Biochemist: What is the target here, and where on it does the binder sit?

Structural biologist: It is a CRAL-TRIO domain-containing protein from Euteleostomi, perhaps just one domain of it; this fold is best known for binding small lipids. The binder is a nanobody. Its site on the target is mostly helical, with Arg32, Leu33, Glu35, Tyr36 and Tyr39 prominent, plus a strand at Ile15 to Phe17 and loops carrying Glu2, Gly3, Met22 and Pro23. So it mixes greasy and aromatic surface with charges of both signs. Every structure and every binding outcome we discuss is computed; nothing has been measured.

Biochemist: Here are the two chains, each numbered sequentially from its first residue.

Target: MEGLCGDDNSGRKVITFSCCRMPPSHQLNHTRLLEYLKYTLDQYVENDYTVVYFHYGLKSLNKPSLKWLQTAYKEFDRKYKKNLKALYVVHPTNFIKILWNIFKPLISHKFGKKITYLNYLSDLREHLKYDQLNIPQEVIRYHSGFS

Starting nanobody: QVQLVESGGGLVQAGGSLRLSCAVSGRSADRLTIGWFRQAPGKEREFVAGIHLFIDLTYVADSAKGRFTISRDNAKNSVYLQMDSLKPEDTALYYCAAVRPRLFIGPPPPGQYDYWGQGTQVTVSS

Biochemist: Begin in CDR2. Phe54 lies across the target's Arg32, Glu35 and Tyr36, and its backbone hydrogen-bonds to Arg32. What does F54K do?

Structural biologist: The variant ranks worse, so the starting design remains the incumbent. Lys54 keeps the backbone hydrogen bond and the packing on Tyr36, and it forms a salt bridge with Glu35. The binder's Asp56 also gains one with Arg32. But Lys54 puts a positive charge close to Arg32, and that repulsion, along with the lost aromatic surface, probably outweighs the new salt bridges.

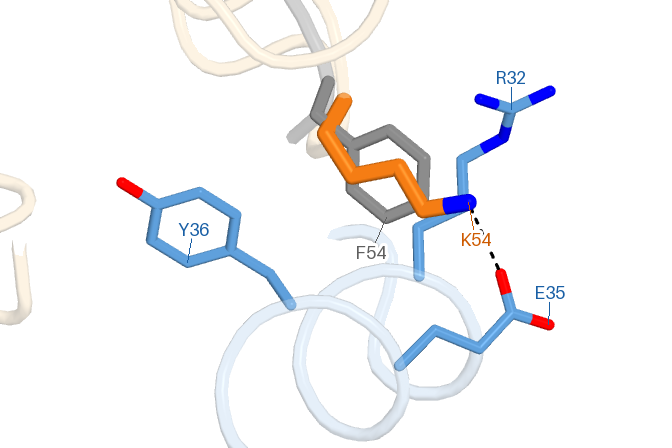
Close-up of F54K, with the old side chain in gray, the new one in orange and the target's Arg32, Glu35 and Tyr36 in blue. Each close-up shows one of several predicted models, with close polar atoms joined by dashes; the text follows the consensus of the predictions, so the two can differ.

Biochemist: Next, a pair: R31K in CDR1, where Arg31 packs on the target's Tyr39, and F104D in CDR3, where Phe104 makes only slight contact with Glu2 and Arg21.

Structural biologist: The modelled interaction gets stronger, and R31K/F104D becomes the incumbent. Lys31 still packs on Tyr39. Asp104 forms a salt bridge with the target's Arg21, and its backbone hydrogen-bonds to the backbone of Glu2. His52 loses its hydrogen bond to Tyr36. Placing a negative charge by Arg21 is a likely source of the gain, though the two mutations aren't separated here.

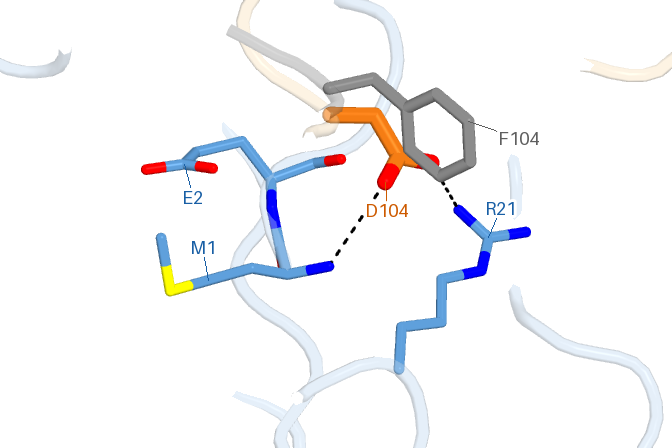
Close-up of F104D with the target's Met1, Glu2 and Arg21.

Biochemist: Now I105L, a single mutation beside the new Asp104. Ile105 packs on the target's Leu33 and Tyr36.

Structural biologist: This one is computed to be favorable, and it is carried forward. Leu105 packs on Met22 and Pro23 instead. Around it, His52 regains its hydrogen bond to Tyr36, Asp104 now packs on Arg21 as well as pairing with it, and the backbone of Gly106 bonds to that of Arg21. Ile and Leu are equally greasy and similar in size, so the difference presumably lies in side-chain shape.

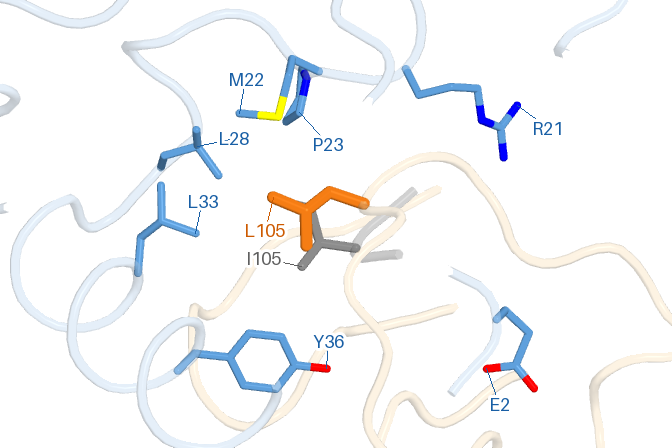
Close-up of I105L with the target's Arg21, Met22, Pro23, Leu33 and Tyr36 among the residues drawn.

Biochemist: Consider T33I/L103N. Thr33, in CDR1, has no steady contact with the target, while Leu103, in CDR3, packs on Leu41.

Structural biologist: The pair is predicted to destabilize the complex strongly, and the incumbent stays. Ile33 still touches nothing steadily. Asn103 leaves Leu41, packs on Gly3 and makes a backbone hydrogen bond to Tyr36. Elsewhere, Ser28 loses its hydrogen bond to Tyr39, His52 loses its own to Tyr36, and Phe54 no longer packs on Arg32. New packing by Phe54, Ile55 and Leu105 evidently doesn't compensate. Neither mutation can be blamed alone.

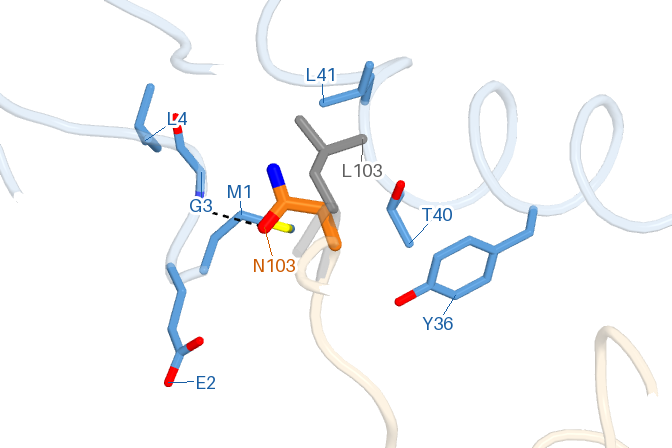
Close-up of L103N with the target's Glu2, Gly3, Tyr36 and Leu41 among the residues drawn.

Biochemist: Then F54Y/R102A/G106E. Arg102 packs on the target's Glu2 but sits near the like-charged Arg21, and its backbone hydrogen-bonds to Tyr36. Gly106 has that backbone bond to Arg21.

Structural biologist: The variant ranks worse and is dropped. Tyr54 keeps every contact of Phe54 and adds a hydrogen bond to Glu35. Ala102 keeps only the backbone bond to Tyr36. Glu106 gains a salt bridge with Arg21, but the backbone bond there disappears, and so do Asp104's salt bridge and packing on the same arginine. Two acids competing for one arginine may be part of the trouble, but the three mutations can't be told apart.

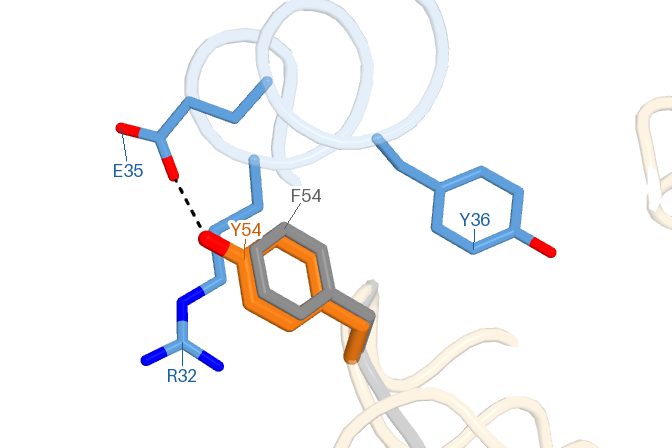
Close-up of F54Y with the target's Arg32, Glu35 and Tyr36.

Biochemist: What about I55F/P101S/L105I? Ile55 packs on the target's Arg32, Pro101 on Tyr36 and Tyr39, and Leu105 on Met22 and Pro23.

Structural biologist: The modelled interaction gets much weaker, and the incumbent is unchanged. The nanobody shifts on the target. Phe55 reaches more surface, namely Leu28, Arg32, Leu33 and Tyr36. Ser101 swaps its packing for a backbone hydrogen bond to Tyr36, and Ile105 moves to Arg21. Ser28 and His52 lose their hydrogen bonds to Tyr39 and Tyr36. A bigger aromatic at 55 perhaps pushes the loop out of register, but that is only one of three candidates.

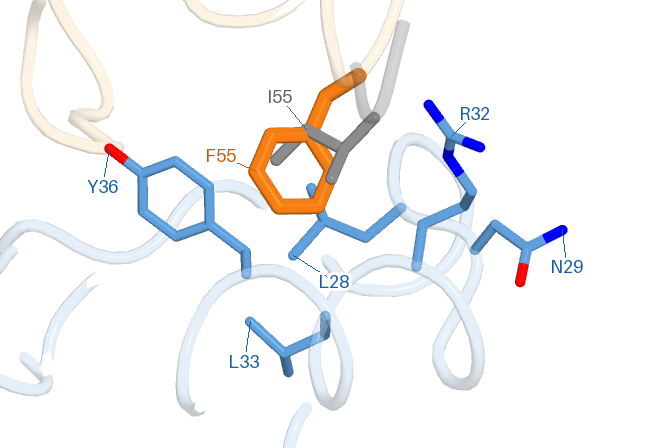
Close-up of I55F with the target's Leu28, Arg32, Leu33 and Tyr36 among the residues drawn.

Biochemist: And I55Y/D104A/L105D, which changes the same CDR2 position and two neighbors in CDR3?

Structural biologist: It is computed to be highly unfavorable, and it is not kept. The prediction no longer settles on a trustworthy placement, so there are no new contacts to read. What is at stake is clear from the incumbent: Asp104's salt bridge with Arg21 and Leu105's packing on Met22 and Pro23. A charged Asp105 probably suits that nonpolar patch badly, though the other two mutations may matter as much.

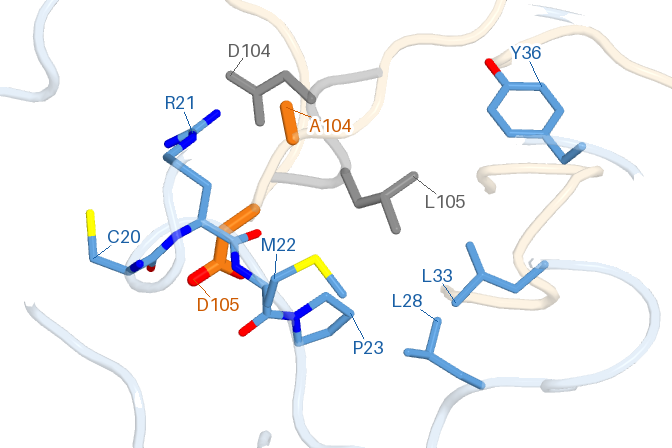
Close-up of L105D and D104A, with the variant laid onto the earlier design's pose, near the target's Arg21, Met22 and Pro23.

Biochemist: Staying in CDR3, take L103E/D104G/L105I.

Structural biologist: This variant ranks far worse, leaving the incumbent in place. Glu103 finds a hydrogen bond to the target's Tyr44 and packs on Glu2, Gly3 and Tyr44. Gly104 has no side chain to pair with Arg21, and Ile105 packs on Pro23, Leu33 and Tyr36. His52's hydrogen bond to Tyr36 and Gly106's backbone bond to Arg21 both vanish. Losing the negative charge at 104 likely hurts, but the share of each mutation is unknown.

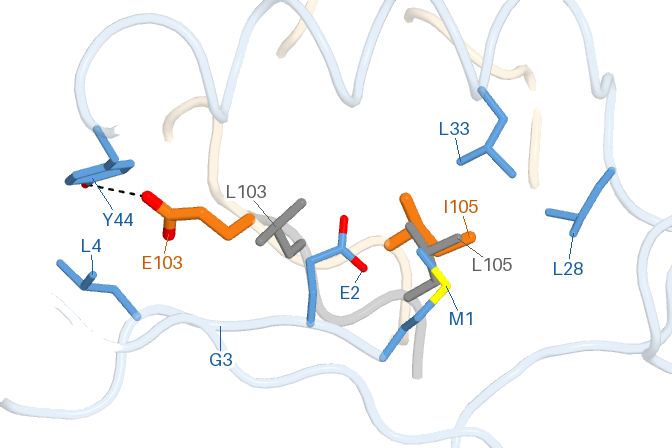
Close-up of L103E and L105I with the target's Glu2, Gly3, Leu33 and Tyr44 among the residues drawn.

Biochemist: How does R102A/D104F/G111S fare? Gly111 has no steady contact with the target.

Structural biologist: It is predicted to destabilize the complex badly, so it goes no further. Ala102 keeps its backbone bond to Tyr36, and Ser111 touches nothing steadily. Phe104 packs on Glu2 but cannot form the salt bridge with Arg21. Leu105 lets go of Met22 and Pro23, and Gly106 loses its backbone bond. Again the missing charge at 104 is a reasonable suspect, not a proven one.

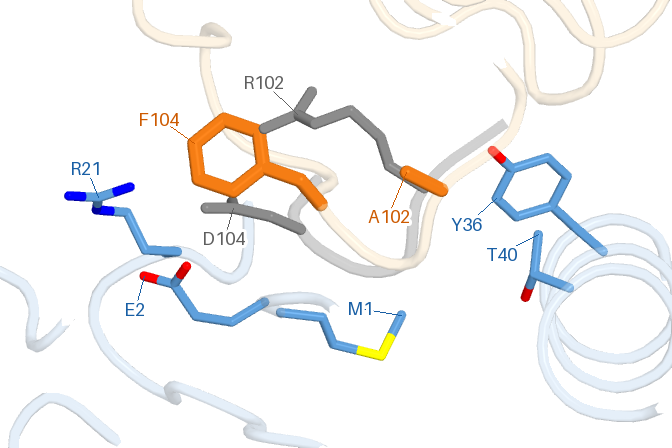
Close-up of R102A and D104F with the target's Glu2, Arg21 and Tyr36 among the residues drawn.

Biochemist: Now H52R/V99A/L103N. His52 hydrogen-bonds to and packs on the target's Tyr36, Val99 has no steady contact, and L103N returns in new company.

Structural biologist: The modelled interaction gets stronger, and all three mutations join the incumbent. Arg52 keeps both contacts with Tyr36, and Ala99 stays out of contact. Asn103 now hydrogen-bonds to the backbone of Thr16 while packing on Phe17 and Leu41. Ile55 and Leu105 also pack on Tyr36. A polar side chain that can reach a strand's backbone probably helps, yet L103N came with a poor result earlier, so its value seems to depend on its surroundings.

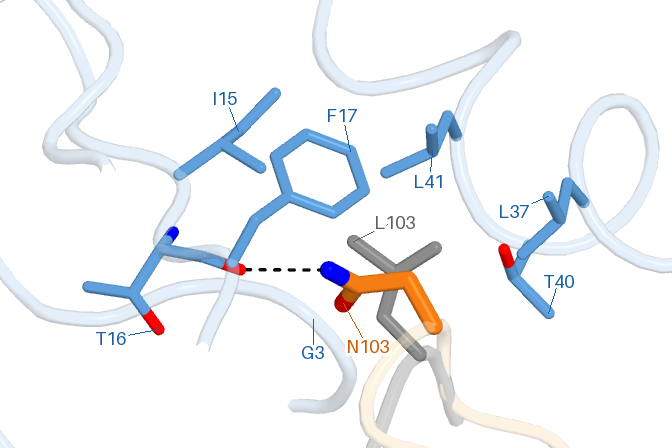
Close-up of L103N with the target's Thr16, Phe17 and Leu41 among the residues drawn.

Biochemist: Try T33I/R102S/P110E. Thr33 now just grazes Tyr36, Arg102 contributes its backbone bond to Tyr36, and Pro110 has no steady contact.

Structural biologist: The computed ranking hardly moves, and the incumbent is retained. Ile33 grazes Tyr36 as Thr33 does, and Glu110 stays clear of the target. Ser102 keeps the backbone bond and adds a side-chain hydrogen bond to the backbone of Gly3. Little changes at the interface, which fits the flat result.

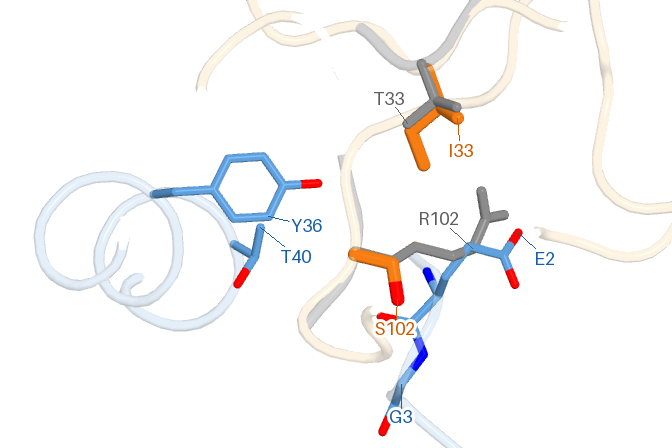
Close-up of R102S and T33I with the target's Gly3 and Tyr36 among the residues drawn.

Biochemist: L105Y is a single mutation. Leu105 is packing on Met22, Pro23 and Tyr36.

Structural biologist: It is computed to be strongly unfavorable and is rejected. No reliable placement emerges, so the new contacts are unknown. Tyrosine is bulkier and more polar than leucine, and probably doesn't fit where Leu105 sits.

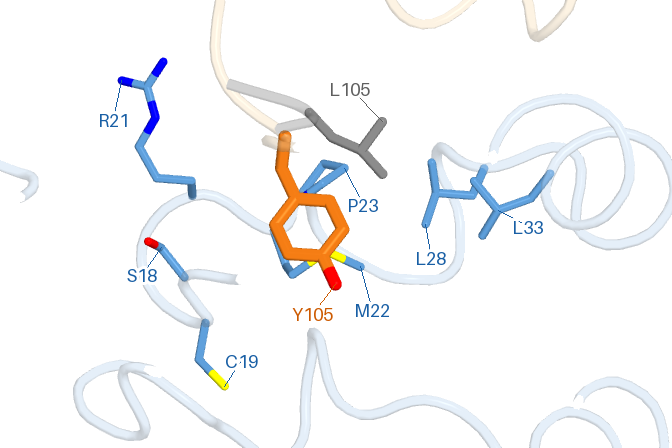
Close-up of L105Y, with the variant laid onto the earlier design's pose, near the target's Met22 and Pro23.

Biochemist: What of K31R, which restores the starting residue beside Tyr39?

Structural biologist: The variant ranks far worse, and Lys31 stays. The predicted placement again becomes unreliable. Both side chains are positively charged, and Arg31 packed on Tyr39 in the starting design, so the contacts don't explain so large a drop.

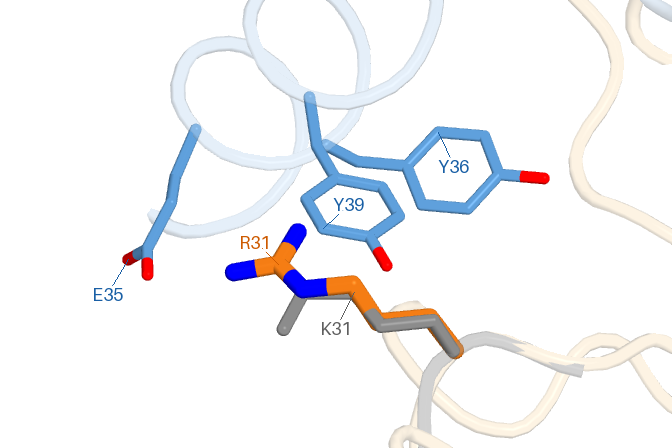
Close-up of K31R, with the variant laid onto the earlier design's pose, near the target's Glu35, Tyr36 and Tyr39.

Biochemist: And K31E/N103L/L105I?

Structural biologist: The complex is predicted to be much less stable, and the incumbent holds. Glu31 packs on Tyr39 and hydrogen-bonds to it, while Ile105 keeps Leu105's partners. Leu103 cannot make the hydrogen bond to Thr16's backbone, and packs on Gly3 and Leu41. Asp104 ends up near the like-charged Glu2, and the bonds from Ser28 to Tyr39 and Gly106 to Arg21 are lost. Losing the polar group at 103 plausibly contributes, but nothing isolates it.

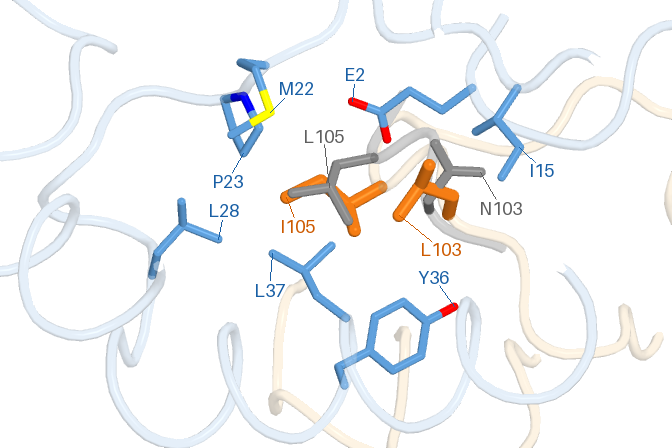
Close-up of N103L and L105I with the target's Ile15, Met22, Pro23 and Tyr36 among the residues drawn.

Biochemist: Consider G106A, at the glycine whose backbone bonds to that of Arg21.

Structural biologist: The modelled interaction becomes far weaker, and the mutation is discarded. No dependable placement is left to inspect. Even a small side chain may disturb this close backbone contact.

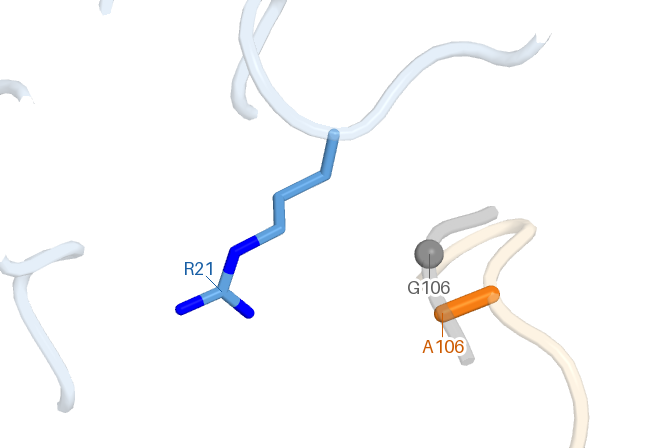
Close-up of G106A with the target's Arg21.

Biochemist: Which design stands as the overall best, then?

Structural biologist: The incumbent from H52R/V99A/L103N, which also carries R31K, F104D and I105L. It is predicted to bind far better than the starting design, and its modelled interface is confident.

Final design: QVQLVESGGGLVQAGGSLRLSCAVSGRSADKLTIGWFRQAPGKEREFVAGIRLFIDLTYVADSAKGRFTISRDNAKNSVYLQMDSLKPEDTALYYCAAARPRNDLGPPPPGQYDYWGQGTQVTVSS

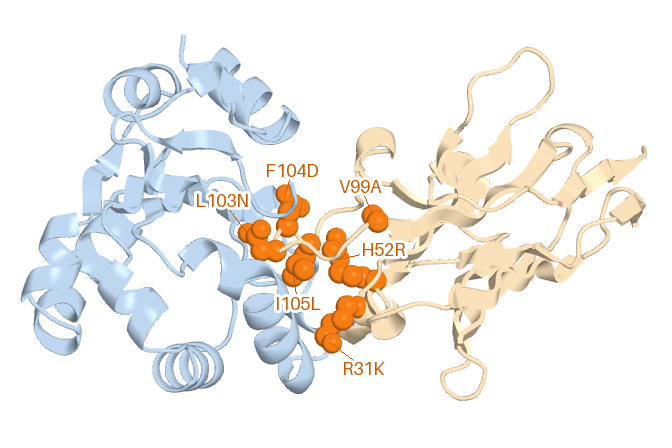
The whole final complex, with the target in pale blue, the binder in pale orange and the side chains that differ from the start as orange spheres.

Biochemist: What does this target want from a binder?

Structural biologist: The predictions favor leucine at 105, against Met22, Pro23 and Tyr36. This is the best-tested position: leucine beats isoleucine directly, tyrosine fails alone, and aspartate fails in company. They also favor glycine at 106, since alanine alone fails. At 104 they favor an acid facing Arg21; alanine, glycine and phenylalanine all do poorly there, though always alongside other mutations.

At 54, an aromatic without added charge looks best. Lysine alone is worse, and tyrosine is untested by itself. Lysine at 31 is favored over arginine in the later design, for reasons the contacts don't show. Isoleucine at 55 is the safer choice, as larger aromatics appear only in failing combinations.

Asn103 and Arg52 look useful against Thr16 and Tyr36, but their support comes from a combination. Position 102 seems to work mainly through its backbone, and its side chain may be open to change. Above all, avoid judging a mutation by one new contact: several variants gain a salt bridge or hydrogen bond and still rank worse.